# Minibinder variants against a DUF7668 domain-containing protein from Vibrionaceae

Target sequence: MFKLTCLNKAEELKRYCQRWLDYLASQKFELADSLIDEANCYGQMWKKHLVFDAINDYFGDEREVKFDSCSIEVCNPKFLEAYDGTLMLDFDLMLNGELSDLTVQFEFSPVDNCMYKVSIHDIHVL

Starting binder sequence: MSEEEFQAELAEALLEFIVELFPGLSEDTKKSAAKSAERFVRAAGNPSYDDIRKYVAWSYRLPKDSREMVSRRSWRRVVAVLAAR

The two are predicted to dock like this:
Amino acid sequence: MFKLTCLNKAEELKRYCQRWLDYLASQKFELADSLIDEANCYGQMWKKHLVFDAINDYFGDEREVKFDSCSIEVCNPKFLEAYDGTLMLDFDLMLNGELSDLTVQFEFSPVDNCMYKVSIHDIHVL
Amino acid sequence: MSEEEFQAELAEALLEFIVELFPGLSEDTKKSAAKSAERFVRAAGNPSYDDIRKYVAWSYRLPKDSREMVSRRSWRRVVAVLAAR
Repeated sequence: MFKLTCLNKAEELKRYCQRWLDYLASQKFELADSLIDEANCYGQMWKKHLVFDAINDYFGDEREVKFDSCSIEVCNPKFLEAYDGTLMLDFDLMLNGELSDLTVQFEFSPVDNCMYKVSIHDIHVL
Repeated sequence: MSEEEFQAELAEALLEFIVELFPGLSEDTKKSAAKSAERFVRAAGNPSYDDIRKYVAWSYRLPKDSREMVSRRSWRRVVAVLAAR
């Protein structure tokens, strides 16, 4: 669950997604999964299993993948606000020491005043 | 047509459409698009027309009312696969 508390929506989303990246980089996968509240509208729940499936599809094999914790600011973040109030943040993953073109698409769906449920739409090359 | 045939044809039609929509995609980008479409179709099972339109628009950050998207010739293949399911 995400609570919007200040005027800079993009900065707050970046901080939330930075926590997700930091958890992945430190291999705290249960904590990373706790940041994802619901499946996307197609029923895809982007917890550890599906995240690694997308990465394996990207490389074309199952290999050891190390997520690197870097500032999300160097991961080409793009903030978007949909007409229905959904907030979105796209950014590229840093994998095995290199910035990839594999993009994570976070979505923040409004529930109540300032409260949002967090999901991932897809992880793919954008 | 069987569910497996429908899903395979829909994923293929979606890839063909994405390639037409974004000319010049690298082979790696096409591979990623194919896998994304396969994941979507498998998860959705029997998606509606609106499900498919939203998937494409949101995955590729297109405007929700993108009339250029649905006017493409390859989009007719997507519609034909839905009609034949």

All structures and binding outcomes below were computed rather than measured.

## Trial 1: D28R/Y55W

Taken as a whole, the D28R/Y55W variant was predicted to bind far more tightly than the starting design. In binder helix 2, D28 had made no steady contact, whereas the longer R28 hydrogen-bonded to target Y58 and lay against it. In helix 3, W55 preserved the tyrosine's packing and backbone hydrogen bond with target Y42. Nearby, binder W58 gained a hydrogen bond to target E107. The two contributions were not separated, and both replacements entered the current lead.

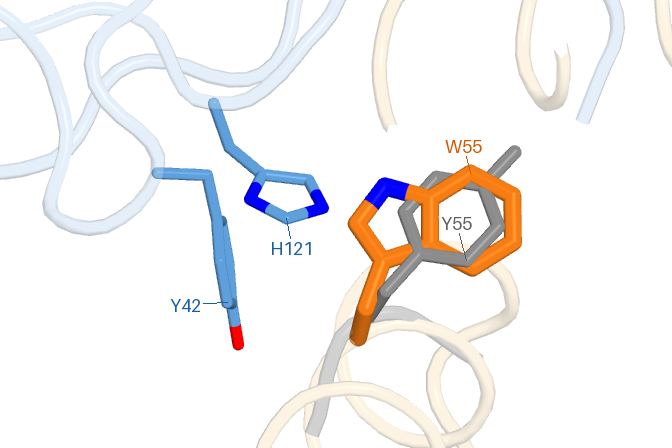
Y55W with target Y42 and H121, showing the old side chain in gray, the new one in orange and target residues in blue. The close-ups each come from a single predicted structure, whose polar contacts are dashed; only those that persist from model to model count as bonds in the text.

## Trial 2: R28W/R61K

With R28W/R61K, modeled binding dropped below that of the current lead. W28 still rested on target Y58 but lacked arginine's hydrogen bond. In the loop after helix 3, K61 kept the salt bridge to target D90 but lost the packing against target Q105. Either loss may have mattered, and neither replacement was kept.

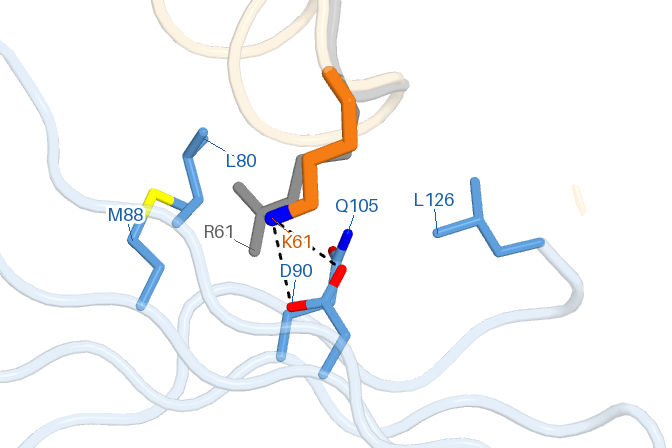
R61K with target L80, M88, D90, Q105 and L126.

## Trial 3: T29Q

For predicted binding, T29Q was beneficial. In helix 2, threonine had packed against target V125; glutamine instead hydrogen-bonded to the backbone of target L126. Backbone hydrogen bonds also formed from binder A44 to target Y42 and from binder S59 to target H121. The longer amide side chain probably suited the end of the target chain by reaching its polar backbone. T29Q joined the current lead.

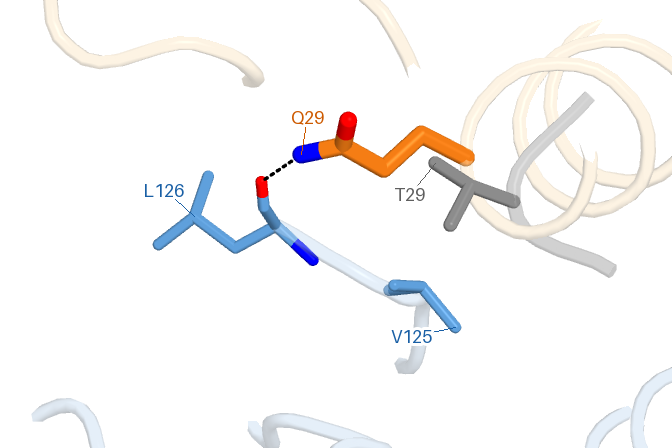
T29Q with target V125 and L126.

## Trial 4: R39K/A43E

The R39K/A43E variant was expected to lose much of the current lead's affinity. It could not be placed reliably on the target, so its contacts were unknown. From helix 2, R39 had formed salt bridges with target D57 and D122, hydrogen-bonded to target Q44 and I123, and packed against target W46 and A54. Binder A43 had rested on target Q44.

Lysine retains the charge but cannot span as many partners as arginine's guanidinium group, and glutamate added bulk and negative charge one turn away. Either could have disrupted the site, and both were discarded.

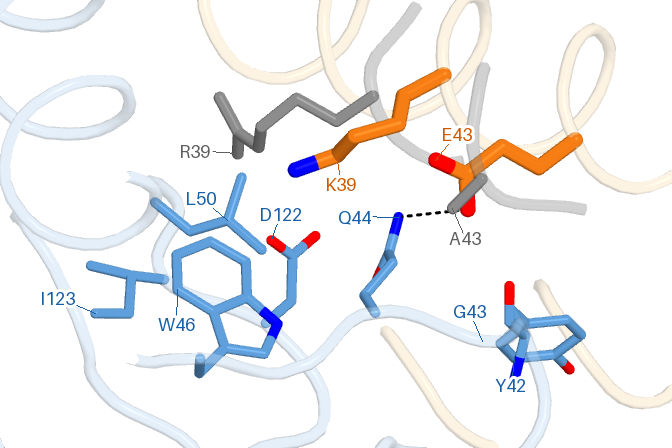
R39K/A43E with target Y42, G43, Q44, W46, L50, D122 and I123.

## Trial 5: R39Y/Y60F

When R39Y/Y60F was modeled, the complex was destabilized relative to the current lead. Y39 lay against target D57 and hydrogen-bonded to it, but a neutral ring could not replace arginine's salt bridges. In helix 3, Y60 had packed against target H124, whereas F60 only grazed target H124 and L126. The loss of arginine's network was a plausible cause, although the looser contact at position 60 may have contributed. The pair was not retained.

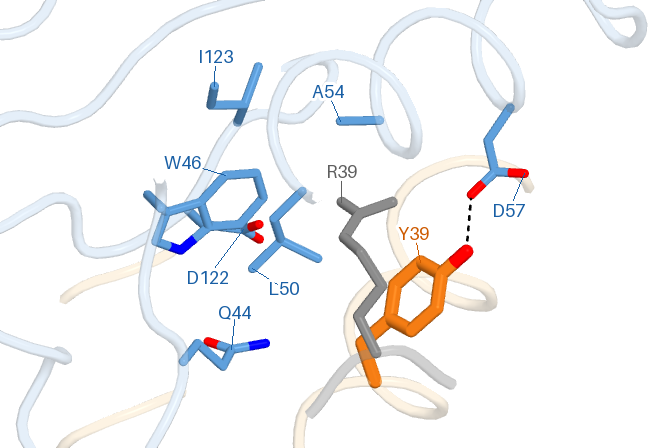
R39Y with surrounding target residues, including W46, D57 and D122.

## Trial 6: K35M/K64R

For K35M/K64R, the predicted outcome was a loss of affinity. M35 in helix 2 leaned on target D57 as lysine had, and loop residue 64 went from no steady contact to a marginal one with target Y83. Elsewhere, binder R28 lost a salt bridge to target D101, and binder Q29 and A44 lost their hydrogen bonds to the backbones of target L126 and Y42. Removing a positive charge beside an aspartate may have been unfavorable, but the local contacts gave no clear explanation. The current lead was unchanged.

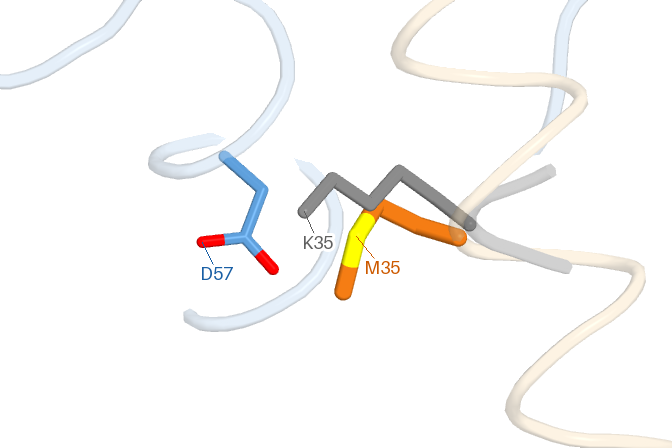
K35M with target D57.

## Trial 7: W58F/S59N

As a pair, W58F/S59N was predicted to leave binding far weaker than in the current lead. In helix 3, W58 had covered target A82, M88, E107 and H121. The smaller F58 no longer reached target A82 and, lacking the indole NH, made no hydrogen bond to target E107. N59 added hydrogen bonds to target D122 and H124 but lost serine's backbone bond to target H121. Extra polar contacts therefore did not ensure a better design, perhaps because burying an amide carries its own cost. Neither replacement was carried forward.

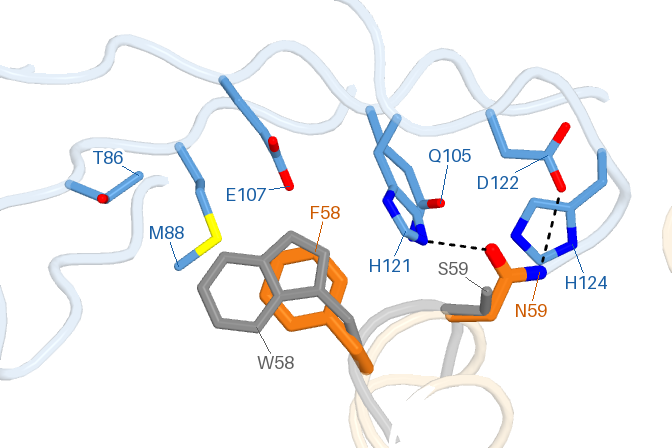
W58F/S59N with target T86, M88, Q105, E107, H121, D122 and H124.

## Trial 8: R61E

On introducing R61E, computed binding fell sharply. In the current lead, this loop arginine paired with target D90 and packed against target Q105. Glutamate formed a salt bridge with target K78 instead, but remained close to the like-charged D90. The new pairing apparently could not offset turning an attraction into a repulsion, and R61 was retained.

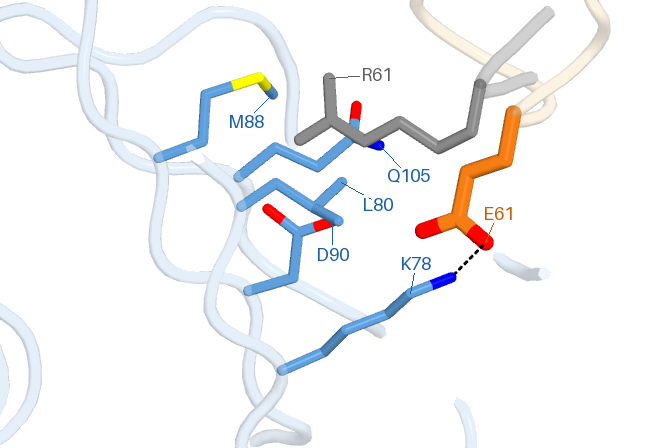
R61E with target K78, L80, M88, D90 and Q105.

## Trial 9: S32T/S59A

For modeled binding, S32T/S59A was detrimental. T32 in helix 2 packed against target Y58, H124 and V125 but gave up serine's hydrogen bond to the V125 backbone. A59 kept the backbone bonds to target Q105 and H124 while losing those to target H121 from both side chain and backbone. The added packing seemingly did not compensate for the lost hydrogen bonds, and the current lead kept both serines.

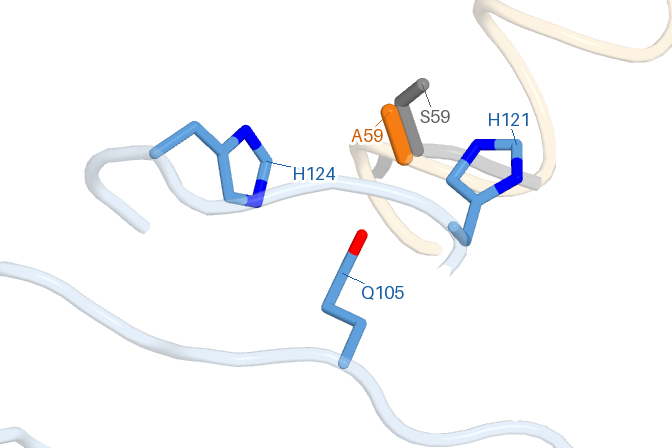
S59A with target Q105, H121 and H124.

## Trial 10: A43Y/D51Y

The A43Y/D51Y variant was predicted to lose affinity. Y43 extended alanine's contact with target Q44 to target G43. In helix 3, D51 had only brushed target Y42, whereas Y51 packed against it and hydrogen-bonded to the backbone of target C41. However, binder R28 lost its polar links to target Y58 and D101, and binder Q29 its bond to target L126. The bulky rings may have gained local contact at the expense of the other end of helix 2. Both were set aside.

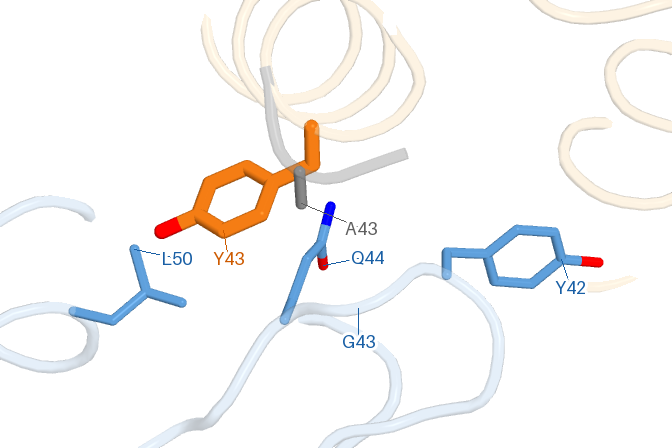
A43Y with target Y42, G43, Q44 and L50.

## Trial 11: S32V/S36R

Modeling S32V/S36R gave a greatly destabilized complex, with no dependable binding orientation. In the current lead, these helix 2 serines hydrogen-bonded to the target, S32 to the V125 backbone and S36 to D122. Valine has no hydroxyl, and arginine, although complementary in charge to aspartate, may have been too large for the space. The effects could not be distinguished, and the variant was dropped.

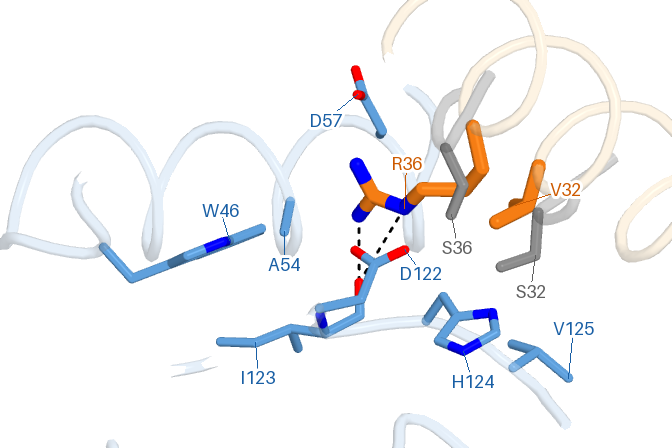
S32V/S36R with nearby target residues, including D57, D122, H124 and V125.

## Trial 12: W55L/R61D

The prediction for W55L/R61D was a large loss of affinity. The binder adopted a different pose, in which L55 lay against target L80 rather than tryptophan's partners, target Y42 and H121. D61 paired with target K78 in place of target D90. This echoed R61E and suggested again that an acid was poorly suited here, although removing the aromatic ring may also have encouraged the shift. The current lead stood.

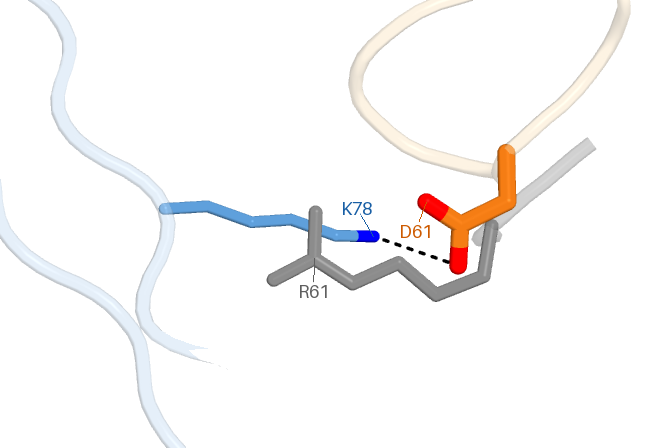
R61D with target K78, the old binder superimposed on the new pose.

## Trial 13: A44F/R61L

In the model, the A44F/R61L variant bound less tightly than the current lead. F44 in helix 2 packed against target Y42, but alanine's backbone hydrogen bond to that residue disappeared. L61 made only glancing contact with target L80, M88, D90, Q105 and L126. Despite several hydrophobic neighbors, this position appeared to benefit from arginine's reach and charge, though A44F may have shared in the loss. Neither replacement was adopted.

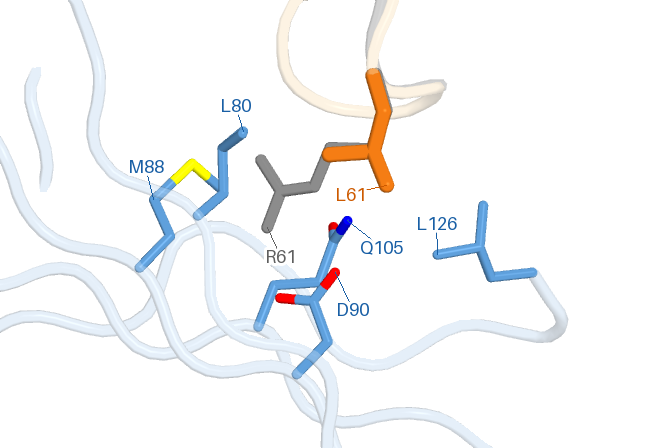
R61L with target L80, M88, D90, Q105 and L126.

## Trial 14: S32R/Y60E

With S32R/Y60E, predicted binding dropped steeply, and no reliable arrangement of the complex emerged. Arginine may have crowded the site where S32 met target V125, while glutamate removed the ring that had rested on target H124. Every variant that enlarged position 32 had fared worse, but each carried a second replacement. The current lead was kept.

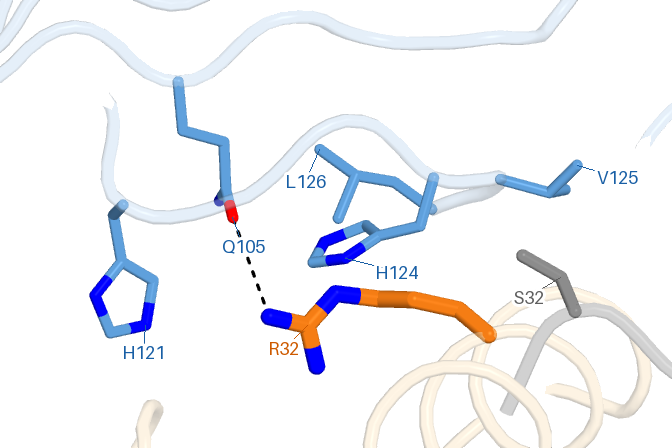
S32R with target Q105, H121, H124, V125 and L126.

## Trial 15: K54M/D65P

For computed binding, K54M/D65P was beneficial. M54 in helix 3 only skimmed target Y42, as lysine had, and loop residue 65 made no steady contact before or after. Binder R61 gained packing against target L80, while binder R28 lost its packing against target Y58 and binder W58 its hydrogen bond to target E107. These changes did not clearly explain the gain; proline may have stiffened the loop bearing R61. Both replacements entered the current lead.

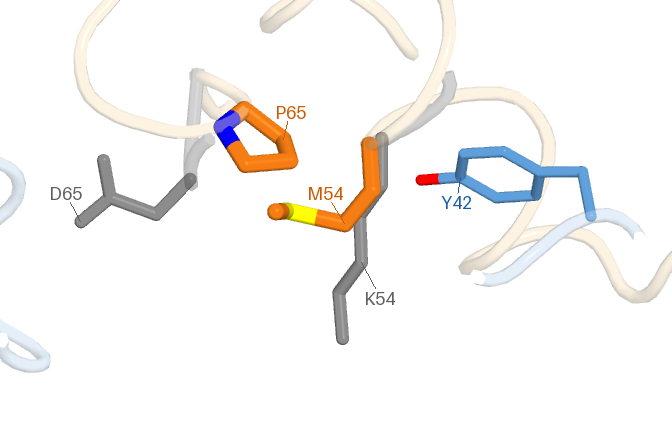
K54M/D65P with target Y42.

## Trial 16: F40V

The F40V variant was expected to lose affinity relative to the current lead. Valine in helix 2 still contacted target Y42, but the backbone hydrogen bond to that tyrosine passed from binder W55 to binder D51, and binder W58 lost contact with target A82. Phenylalanine's broader surface probably supported the neighboring helix 3 contacts better, and F40 was retained.

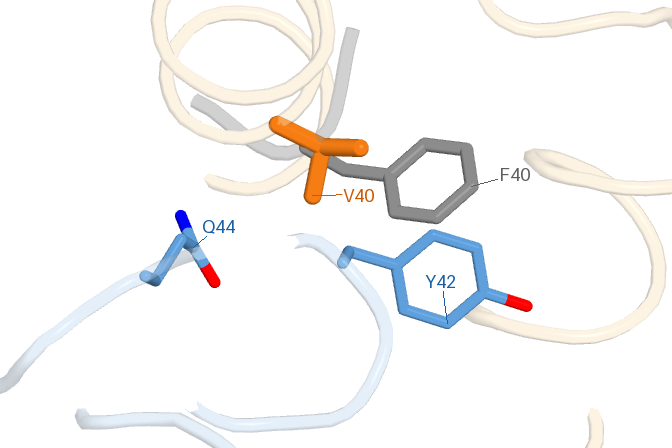
F40V with target Y42 and Q44.

## D28R/T29Q/K54M/Y55W/D65P

The best design combined these replacements and was predicted to bind far better than the start, with a confidently modeled interface.

Final binder sequence: MSEEEFQAELAEALLEFIVELFPGLSERQKKSAAKSAERFVRAAGNPSYDDIRMWVAWSYRLPKPSREMVSRRSWRRVVAVLAAR

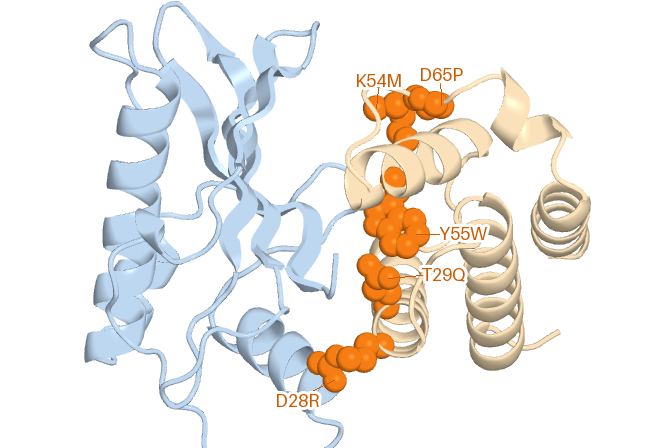
The final complex, with the target in pale blue, the binder in pale orange and side chains differing from the start as orange spheres.

## What the predictions favored

On binder helix 2, the predictions favored arginine at 39, bridging target D57 and D122, and small hydrogen-bonding serines at 32 and 36. Long polar side chains suited the adjacent positions, with R28 reaching target Y58 and D101, and Q29 the backbone of target L126. Aromatic residues supplied much of the packing: F40 and W55 against target Y42, W58 across the target strands around M88, and Y60 against target H124. Serine at 59 hydrogen-bonded to the target strands, and arginine at 61 paired with target D90 and E107. M54 and P65 were favored together, for uncertain reasons.

The predictions argued most directly against an acid at binder position 61 and against shrinking F40 to valine. Paired replacements further suggested avoiding substitutes for K35, R39, W58, S59 or R61, and added bulk at 32, 36, 43 or 44. Extra packing was generally not favored when it came at the cost of established hydrogen bonds and salt bridges.